# Tuning a two-helix minibinder against a histidine phosphotransferase

The target is a histidine phosphotransferase family protein from Rhodobacterales, possibly a single domain of it: MRLAFGAASREQVCSRTEILSILDAVAQGGRLRYGWHVSGDVARLDARVALLAAMCVESALPMGGEIDLRKSGADWEVQTQNNRLTLDPNLWGPLGRNACPDDLSAAQVHFGLLGPMAEEAGRTPQVSHGADWVKIAF

The starting design is a 79-residue minibinder: MSLEERIERLERLEQFYLELLDDVREFVERVQASRDASRRRKAVMRNLYPLFVEYVREQVRRIRRRIRRLRRRLRRRRR

Here is the predicted structure of the unmutated complex.
Amino acid sequence: MRLAFGAASREQVCSRTEILSILDAVAQGGRLRYGWHVSGDVARLDARVALLAAMCVESALPMGGEIDLRKSGADWEVQTQNNRLTLDPNLWGPLGRNACPDDLSAAQVHFGLLGPMAEEAGRTPQVSHGADWVKIAF
Amino acid sequence: MSLEERIERLERLEQFYLELLDDVREFVERVQASRDASRRRKAVMRNLYPLFVEYVREQVRRIRRRIRRLRRRLRRRRR
């Protein structure tokens, strides 16, 4: 464990180019596309929370779609709009209450990690959704 | 995008997952060592960590398979 990790972690950034390279590799010609609408470099801790949130949103898109990541000032949102959404209440209910879902598989682990990892970055995820959209804000 | 560029992006993705694994491990260790974290929080993180390891191992395995396939294709083209 790094005793001074707080200050060093806050100074660490991810470039836009690096993040786009990661997202392109994740997409790899599959059914998911990622819109990274964030300008400039971002804090490494924030980028991790954003990517974990995107992994959660991916579960809502079994037929594919686009996941959009935005930052406005200090605030982040990760969202999708799609007429083929699937929101499993056993995953999304606890996430919306900042609780760890029961009986997670390894493929769903990000639903348990998002809250605790966001807290490390000083953030609290908030979930909202409608008939054809879902958003995780933090 | 060339085969070389595709391989390089996959190697970057592999490194991202390995770094994320280290970061989560350190986070879980901090939670377990904390005097302020509740017993419930400690138990939740203990149960999540093995699942996360399994998740990352699967992602890395898939990435390495894809890199091997692309490297074989690249060798055939270079003849």

The site is mostly helical. Its nonpolar surface includes target residues I22, L51, M55, V109, L113, P116 and M117, alongside a loop carrying C100 and A106. The target also presents polar S21 and Q28, basic R44 and R48, and acidic D24, E119 and E120. The binder's first helix stretches from target D24 to E120, while its second covers the loop.

Every effect on binding described here comes from a computed assessment of a modelled structure, not from an experiment. A script picks each candidate's edits and applies them to the current lead, the best design so far.

## 1. R30W and E54I

By the model's reckoning, the R30W/E54I variant is a far weaker binder than the starting design. On the first helix, binder R30 forms a salt bridge with target E120, whereas tryptophan only grazes target R2. On the second, I54 keeps the contact with target A106. The lost charge pair is the likeliest cause, though neither edit is tested alone. Both are dropped.

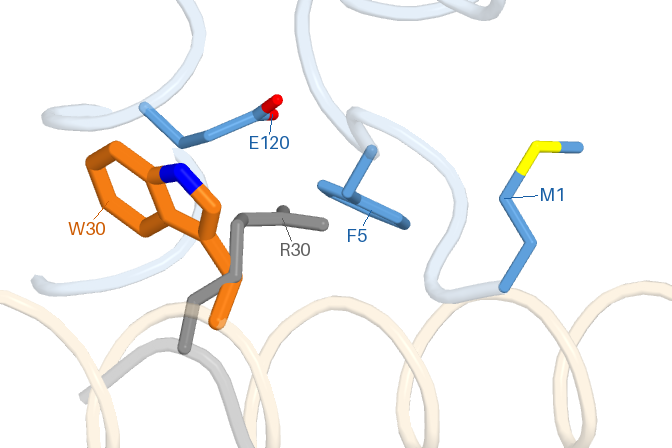
Binder edit R30W near target M1, F5 and E120, with the old side chain gray, the new one orange and target residues blue. Here and below, any dashes link polar atoms that lie close in one sampled model; the text goes by what most predictions agree on, which may be fewer bonds.

## 2. Y17E and E54F

When Y17E and E54F are introduced, the predicted complex is weaker. Binder Y17 brushes target M55, and glutamate loses that touch, while F54 still rests on target A106. These small changes explain little, although a charge may be unwelcome near methionine. The starting design remains the current lead.

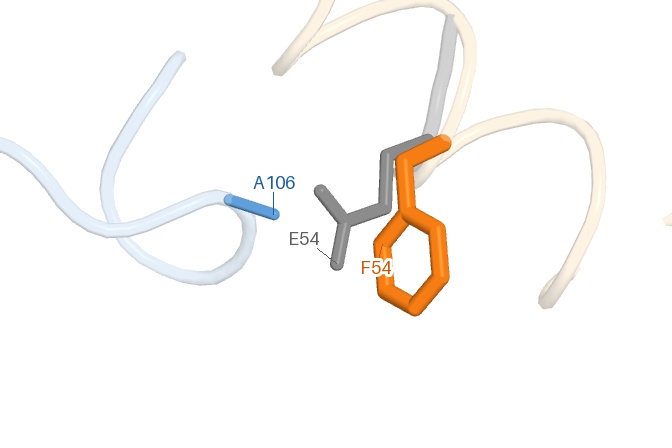
Binder edit E54F beside target A106.

## 3. R12V and F27W

According to the prediction, the R12V/F27W variant binds much like the current lead. Binder V12 gains a faint contact with target S21. W27 covers target P116, M117 and E120 as phenylalanine does, adding a hydrogen bond to E120. Packing shifts elsewhere, with binder F16 leaving target L51, so gains and losses may cancel. Neither edit is kept.

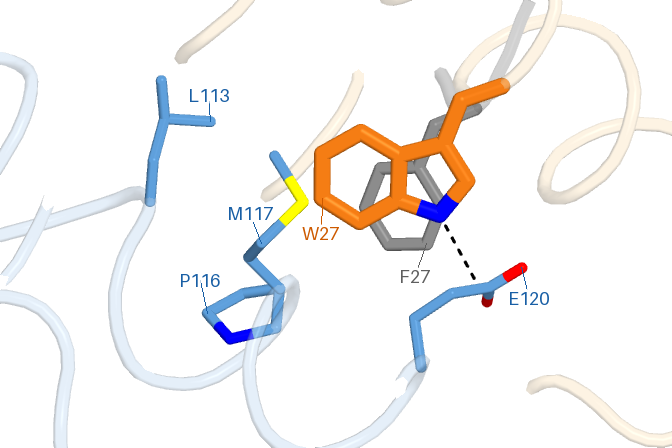
Binder edit F27W among target L113, P116, M117 and E120.

## 4. E26D and F27I

After E26D and F27I, the binder is expected to bind about as before. The shorter acid at 26 keeps its salt bridge to target R2. Isoleucine at 27 holds target M117 and E120 but loses P116, suggesting that an aromatic ring is optional here. The current lead stands.

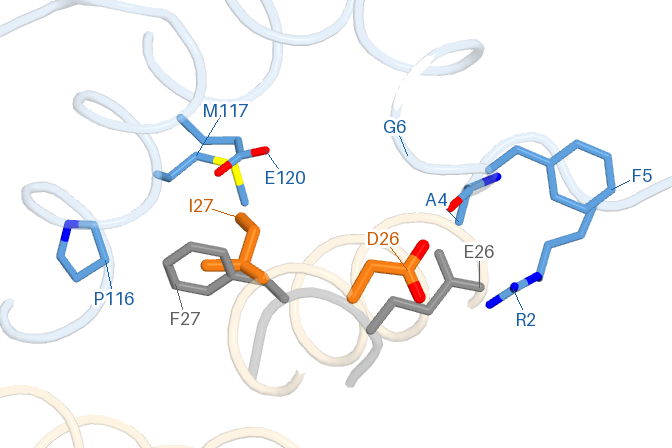
Binder edits F27I and E26D near target R2, P116, M117 and E120.

## 5. R9D and L10N

The model rates the R9D/L10N variant a stronger binder than the current lead. Early in the first helix, binder R9 gives up a salt bridge with target D24. The new aspartate hydrogen-bonds to target S21 and nestles against S21, D24 and A25. Binder N10 hydrogen-bonds to target Q28, which leucine hardly reaches.

Short polar side chains appear to suit this patch, enough to offset bringing two acids together. New contacts elsewhere, including binder Y17 on target M55, may also help. Both edits carry forward.

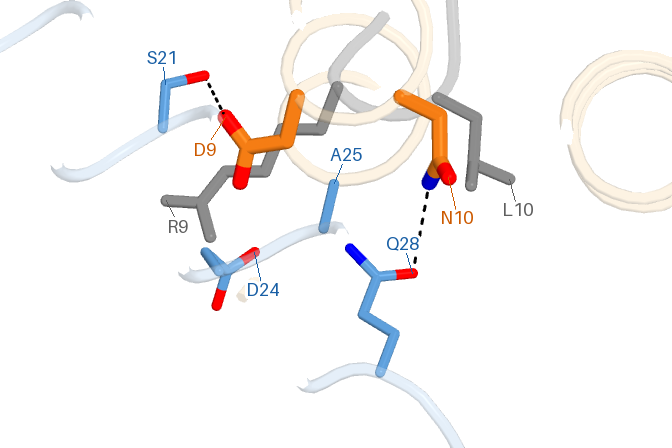
Binder edits R9D and L10N beside target S21, D24, A25 and Q28.

## 6. R6Y and N10S

With R6Y and N10S introduced, the modelled complex is about as tight as before. Binder Y6 lies against target Q28, which arginine only skims, while S10 loses asparagine's hydrogen bond to that same residue. One contact may be compensating for the other. Neither edit is kept.

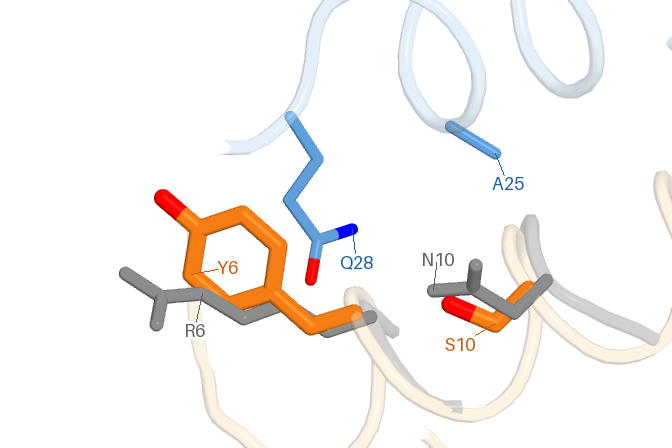
Binder edits N10S and R6Y near target A25 and Q28.

## 7. L20P and E54Q

The prediction has the L20P/E54Q variant binding far worse than the current lead. Binder L20 leans on target R48, and proline scarcely reaches it; Q54 stays on target A106. Proline lacks the backbone hydrogen-bond donor a helix needs, so it may distort the middle of the first helix. Consistent with that, binder V24 loses target M117. Both edits are discarded.

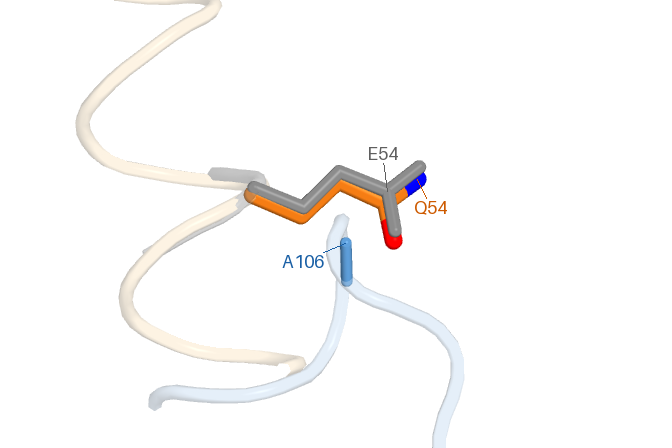
Binder edit E54Q beside target A106.

## 8. D9S and L20M

After D9S and L20M, predicted binding is essentially unchanged. Binder S9 still touches target S21 but loses the hydrogen bond and the contacts with D24 and A25, a cost perhaps balanced by removing charge repulsion. Binder M20 keeps leucine's contact with target R48 and adds L52. The current lead stays.

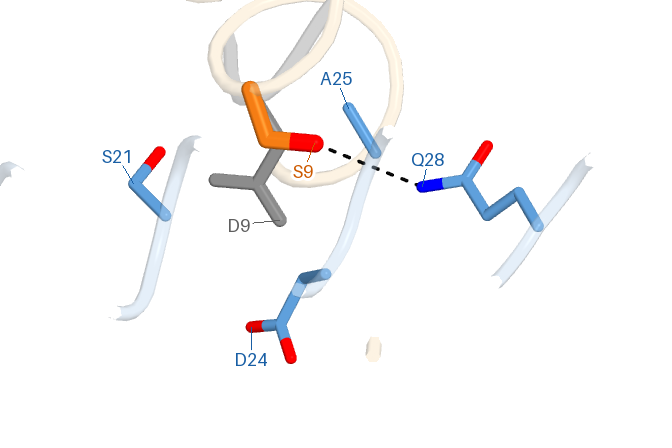
Binder edit D9S near target S21, D24, A25 and Q28.

## 9. R12V and F27L

By the model's reckoning, the R12V/F27L variant is a stronger binder than the current lead. Binder R12 only skims target E18, S21 and I22, whereas valine settles against S21 and I22. L27 preserves phenylalanine's contacts with target P116, M117 and E120, and binder D23 gains a salt bridge to target R44.

Compact nonpolar side chains seem to fit both spots. Valine cannot take sole credit, since it brings no gain alongside F27W in candidate 3. Both edits carry forward.

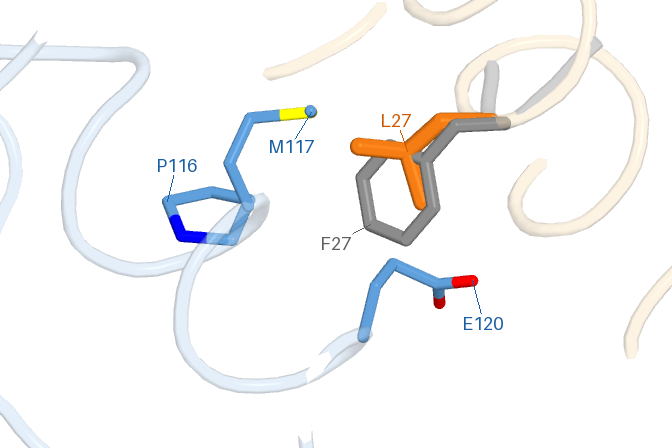
Binder edit F27L against target P116, M117 and E120.

## 10. L27W and N47R

When L27W and N47R are introduced, the computed complex is about equally tight. Binder W27 keeps leucine's partners and hydrogen-bonds to target E120. On the second helix, R47 reaches the backbone of target P101, where asparagine has no lasting contact. The added hydrogen bonds may merely replace bonds to water. Neither edit is adopted.

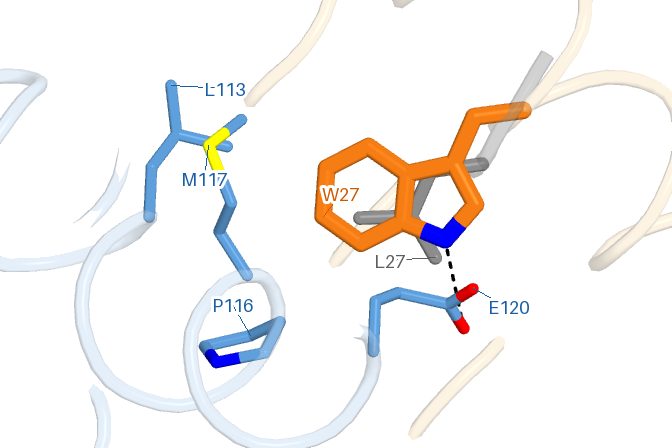
Binder edit L27W among target L113, P116, M117 and E120.

## 11. L18Q and D36A

According to the prediction, the L18Q/D36A variant binds about as well as the current lead. Binder position 18 is on the first helix and 36 in the connecting loop. Neither engages the target before or after, which probably explains the result. The edits are left behind.

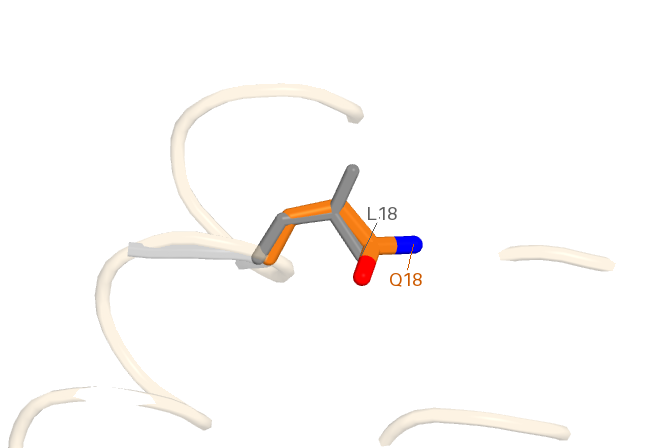
Binder edit L18Q, with no target residue close enough to draw.

## 12. R39E and V44Q

After R39E and V44Q, the binder is predicted to hold on much as before. The charge reversal at binder 39 involves no steady target partner. Further along the second helix, glutamine loosens valine's contact with target C100, apparently at little cost. The current lead is unchanged.

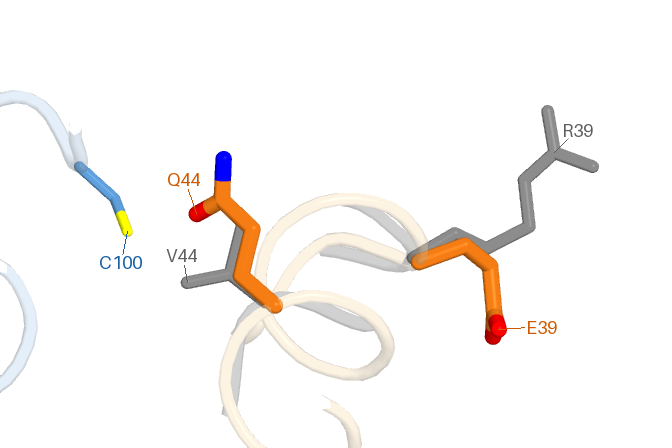
Binder edits V44Q and R39E, shown with target C100.

## 13. R40A and V44Q

The model puts the R40A/V44Q variant roughly level with the current lead. Neither arginine nor alanine at binder 40 engages the target, and this time Q44 rests on target C100 as valine does. That contact seems undemanding. Neither edit is kept.

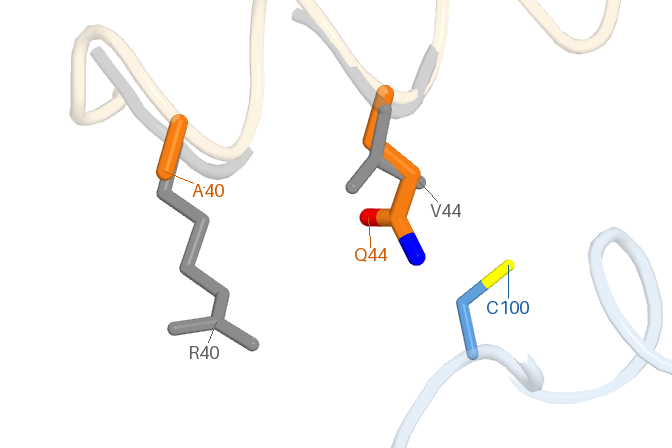
Binder edits V44Q and R40A, shown with target C100.

## 14. F16W and Y17L

With F16W and Y17L in place, the predicted complex is about as tight as before. Binder W16 retains phenylalanine's contacts with target I22, R48 and L51, but both edited positions lose target M55. Binder Y55 picks up that methionine, possibly compensating. The current lead stands.

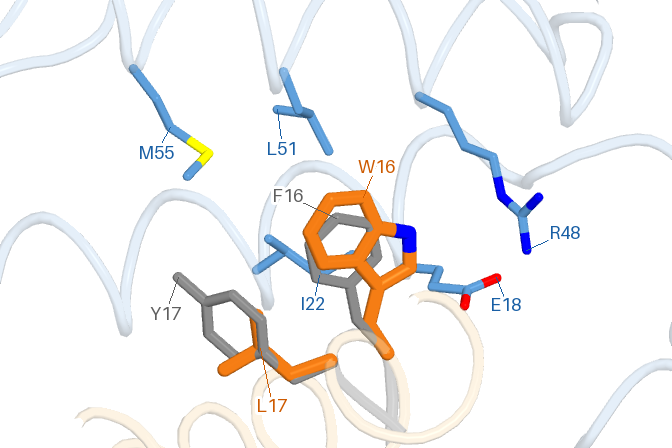
Binder edits F16W and Y17L near target I22, R48, L51 and M55.

## 15. D22N and E26R

The D22N/E26R variant is predicted to bind much like the current lead. The edits remove binder D22's contact with target R2 and E26's light touch on target L3. This suggests that these contacts with the target's N-terminus contribute little. Both edits are set aside.

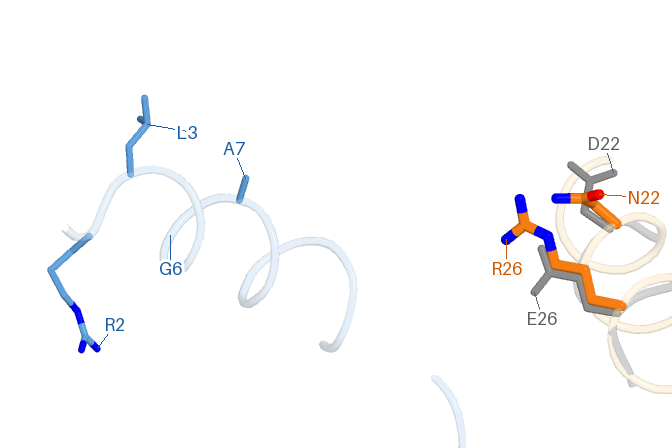
Binder edits E26R and D22N near target R2, L3, G6 and A7.

## 16. R6N and D9L

After R6N and D9L, the binder is expected to bind more loosely. Binder N6 loses most of arginine's contact with target Q28. L9 lies against target S21, D24 and A25 but cannot make aspartate's hydrogen bond to S21. Covering polar groups with a greasy side chain may be costly, though either edit could be responsible. Both are dropped.

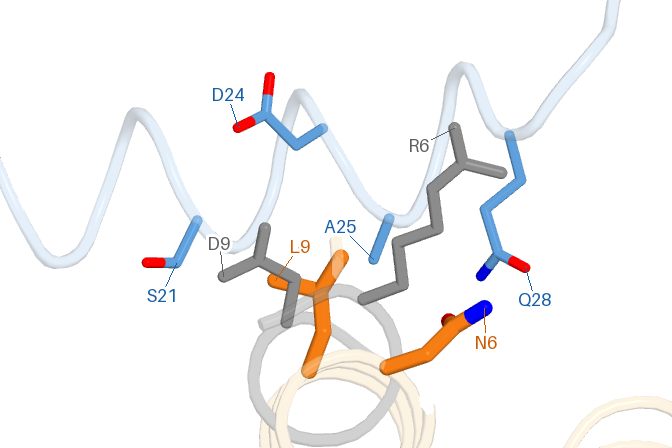
Binder edits D9L and R6N beside target S21, D24, A25 and Q28.

## 17. E26D and V44Q

By the model's reckoning, the E26D/V44Q variant is about as good a binder as the current lead. Binder D26 loses a marginal contact with target L3, and Q44 sits more loosely on target C100 than valine. Both positions again look tolerant, and the current lead stays.

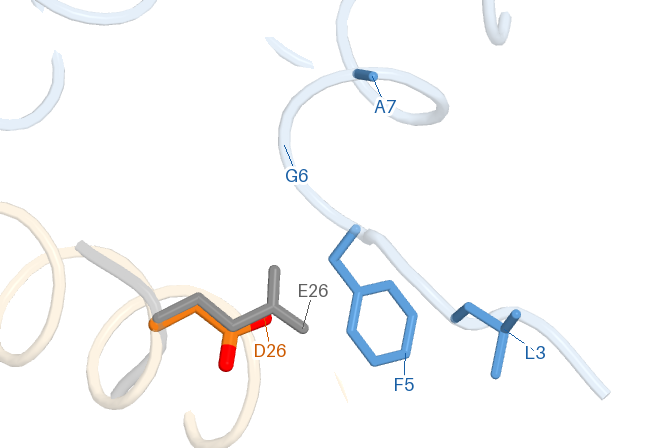
Binder edit E26D near target L3, F5, G6 and A7.

## 18. D23N and R66K

When D23N and R66K are introduced, the modelled complex is about equally tight. Binder D23's salt bridges to target R44 and R48 give way to a hydrogen bond and packing with R48, apparently an adequate substitute. On the second helix, K66 only brushes target A25 and Q28, much as arginine does. Neither edit is kept.

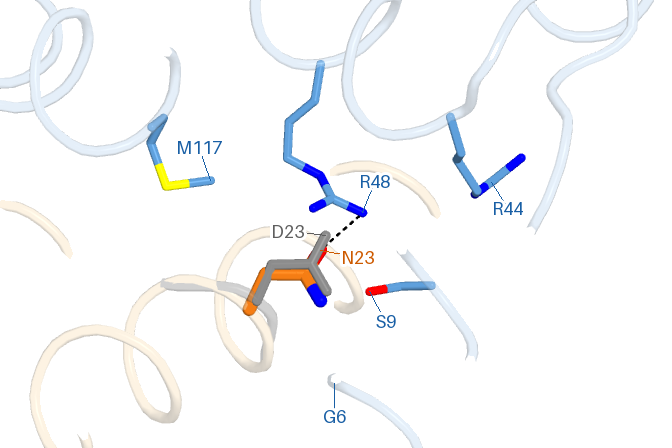
Binder edit D23N near target R44, R48 and M117.

## 19. V12R and Y55V

According to the prediction, the V12R/Y55V variant binds far worse than the current lead. Arginine at binder 12 trades target I22 for E18. V55 still meets target A106 and V109, but with much less bulk than tyrosine, and binder L51 loses target L104. Poorer nonpolar packing on either helix could explain the drop. Both edits are discarded.

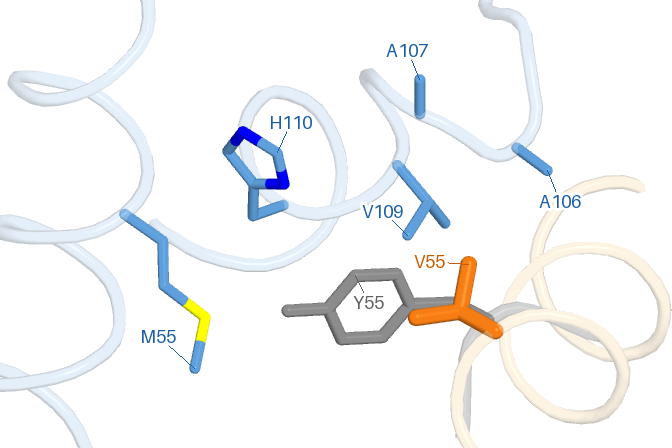
Binder edit Y55V near target M55, A106, V109 and H110.

## What this target wants from a binder

The best design is candidate 9, which carries R9D, L10N, R12V and F27L. It is predicted to bind far better than the start, with a confidently modelled interface.

Its sequence is: MSLEERIEDNEVLEQFYLELLDDVRELVERVQASRDASRRRKAVMRNLYPLFVEYVREQVRRIRRRIRRLRRRLRRRRR

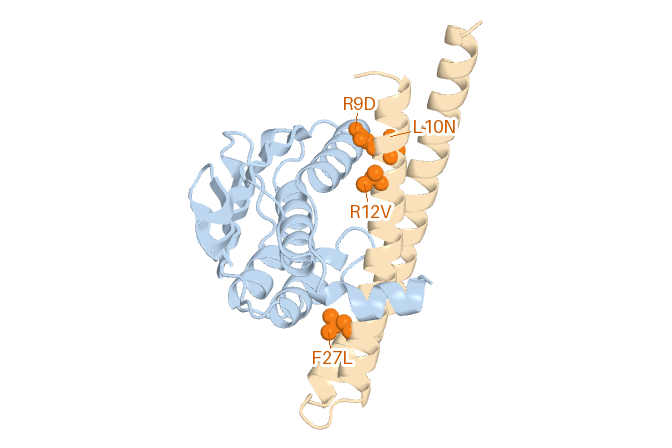
The final complex, with the target pale blue, the binder pale orange and side chains that differ from the start as orange spheres.

The predictions favor short polar side chains at binder 9 and 10, facing target S21 and Q28. They also favor compact nonpolar ones at binder 12, against target I22, and at binder 27, against target P116 and M117, although 27 accepts larger rings too. These gains come in pairs, so individual contributions remain uncertain.

Nonpolar packing appears to carry the rest of the interface. Binder L13, F16 and V24 cover target V26, L51 and L113, while binder L48, L51, F52 and Y55 line the target's loop and adjoining helix. Around them, binder R30 and R41 pair with target E120 and E119, and an acid or amide at binder 23 meets target R48. Binder 26 and 44 tolerate change, as do the tested positions that lack a target partner.

The predictions argue against proline at binder 20, losing the positive charge at 30, shrinking Y55 while restoring R12, and pairing leucine at 9 with asparagine at 6. Every candidate that replaces binder E54 also fares worse, always alongside another suspect edit, so keeping that glutamate is the cautious choice.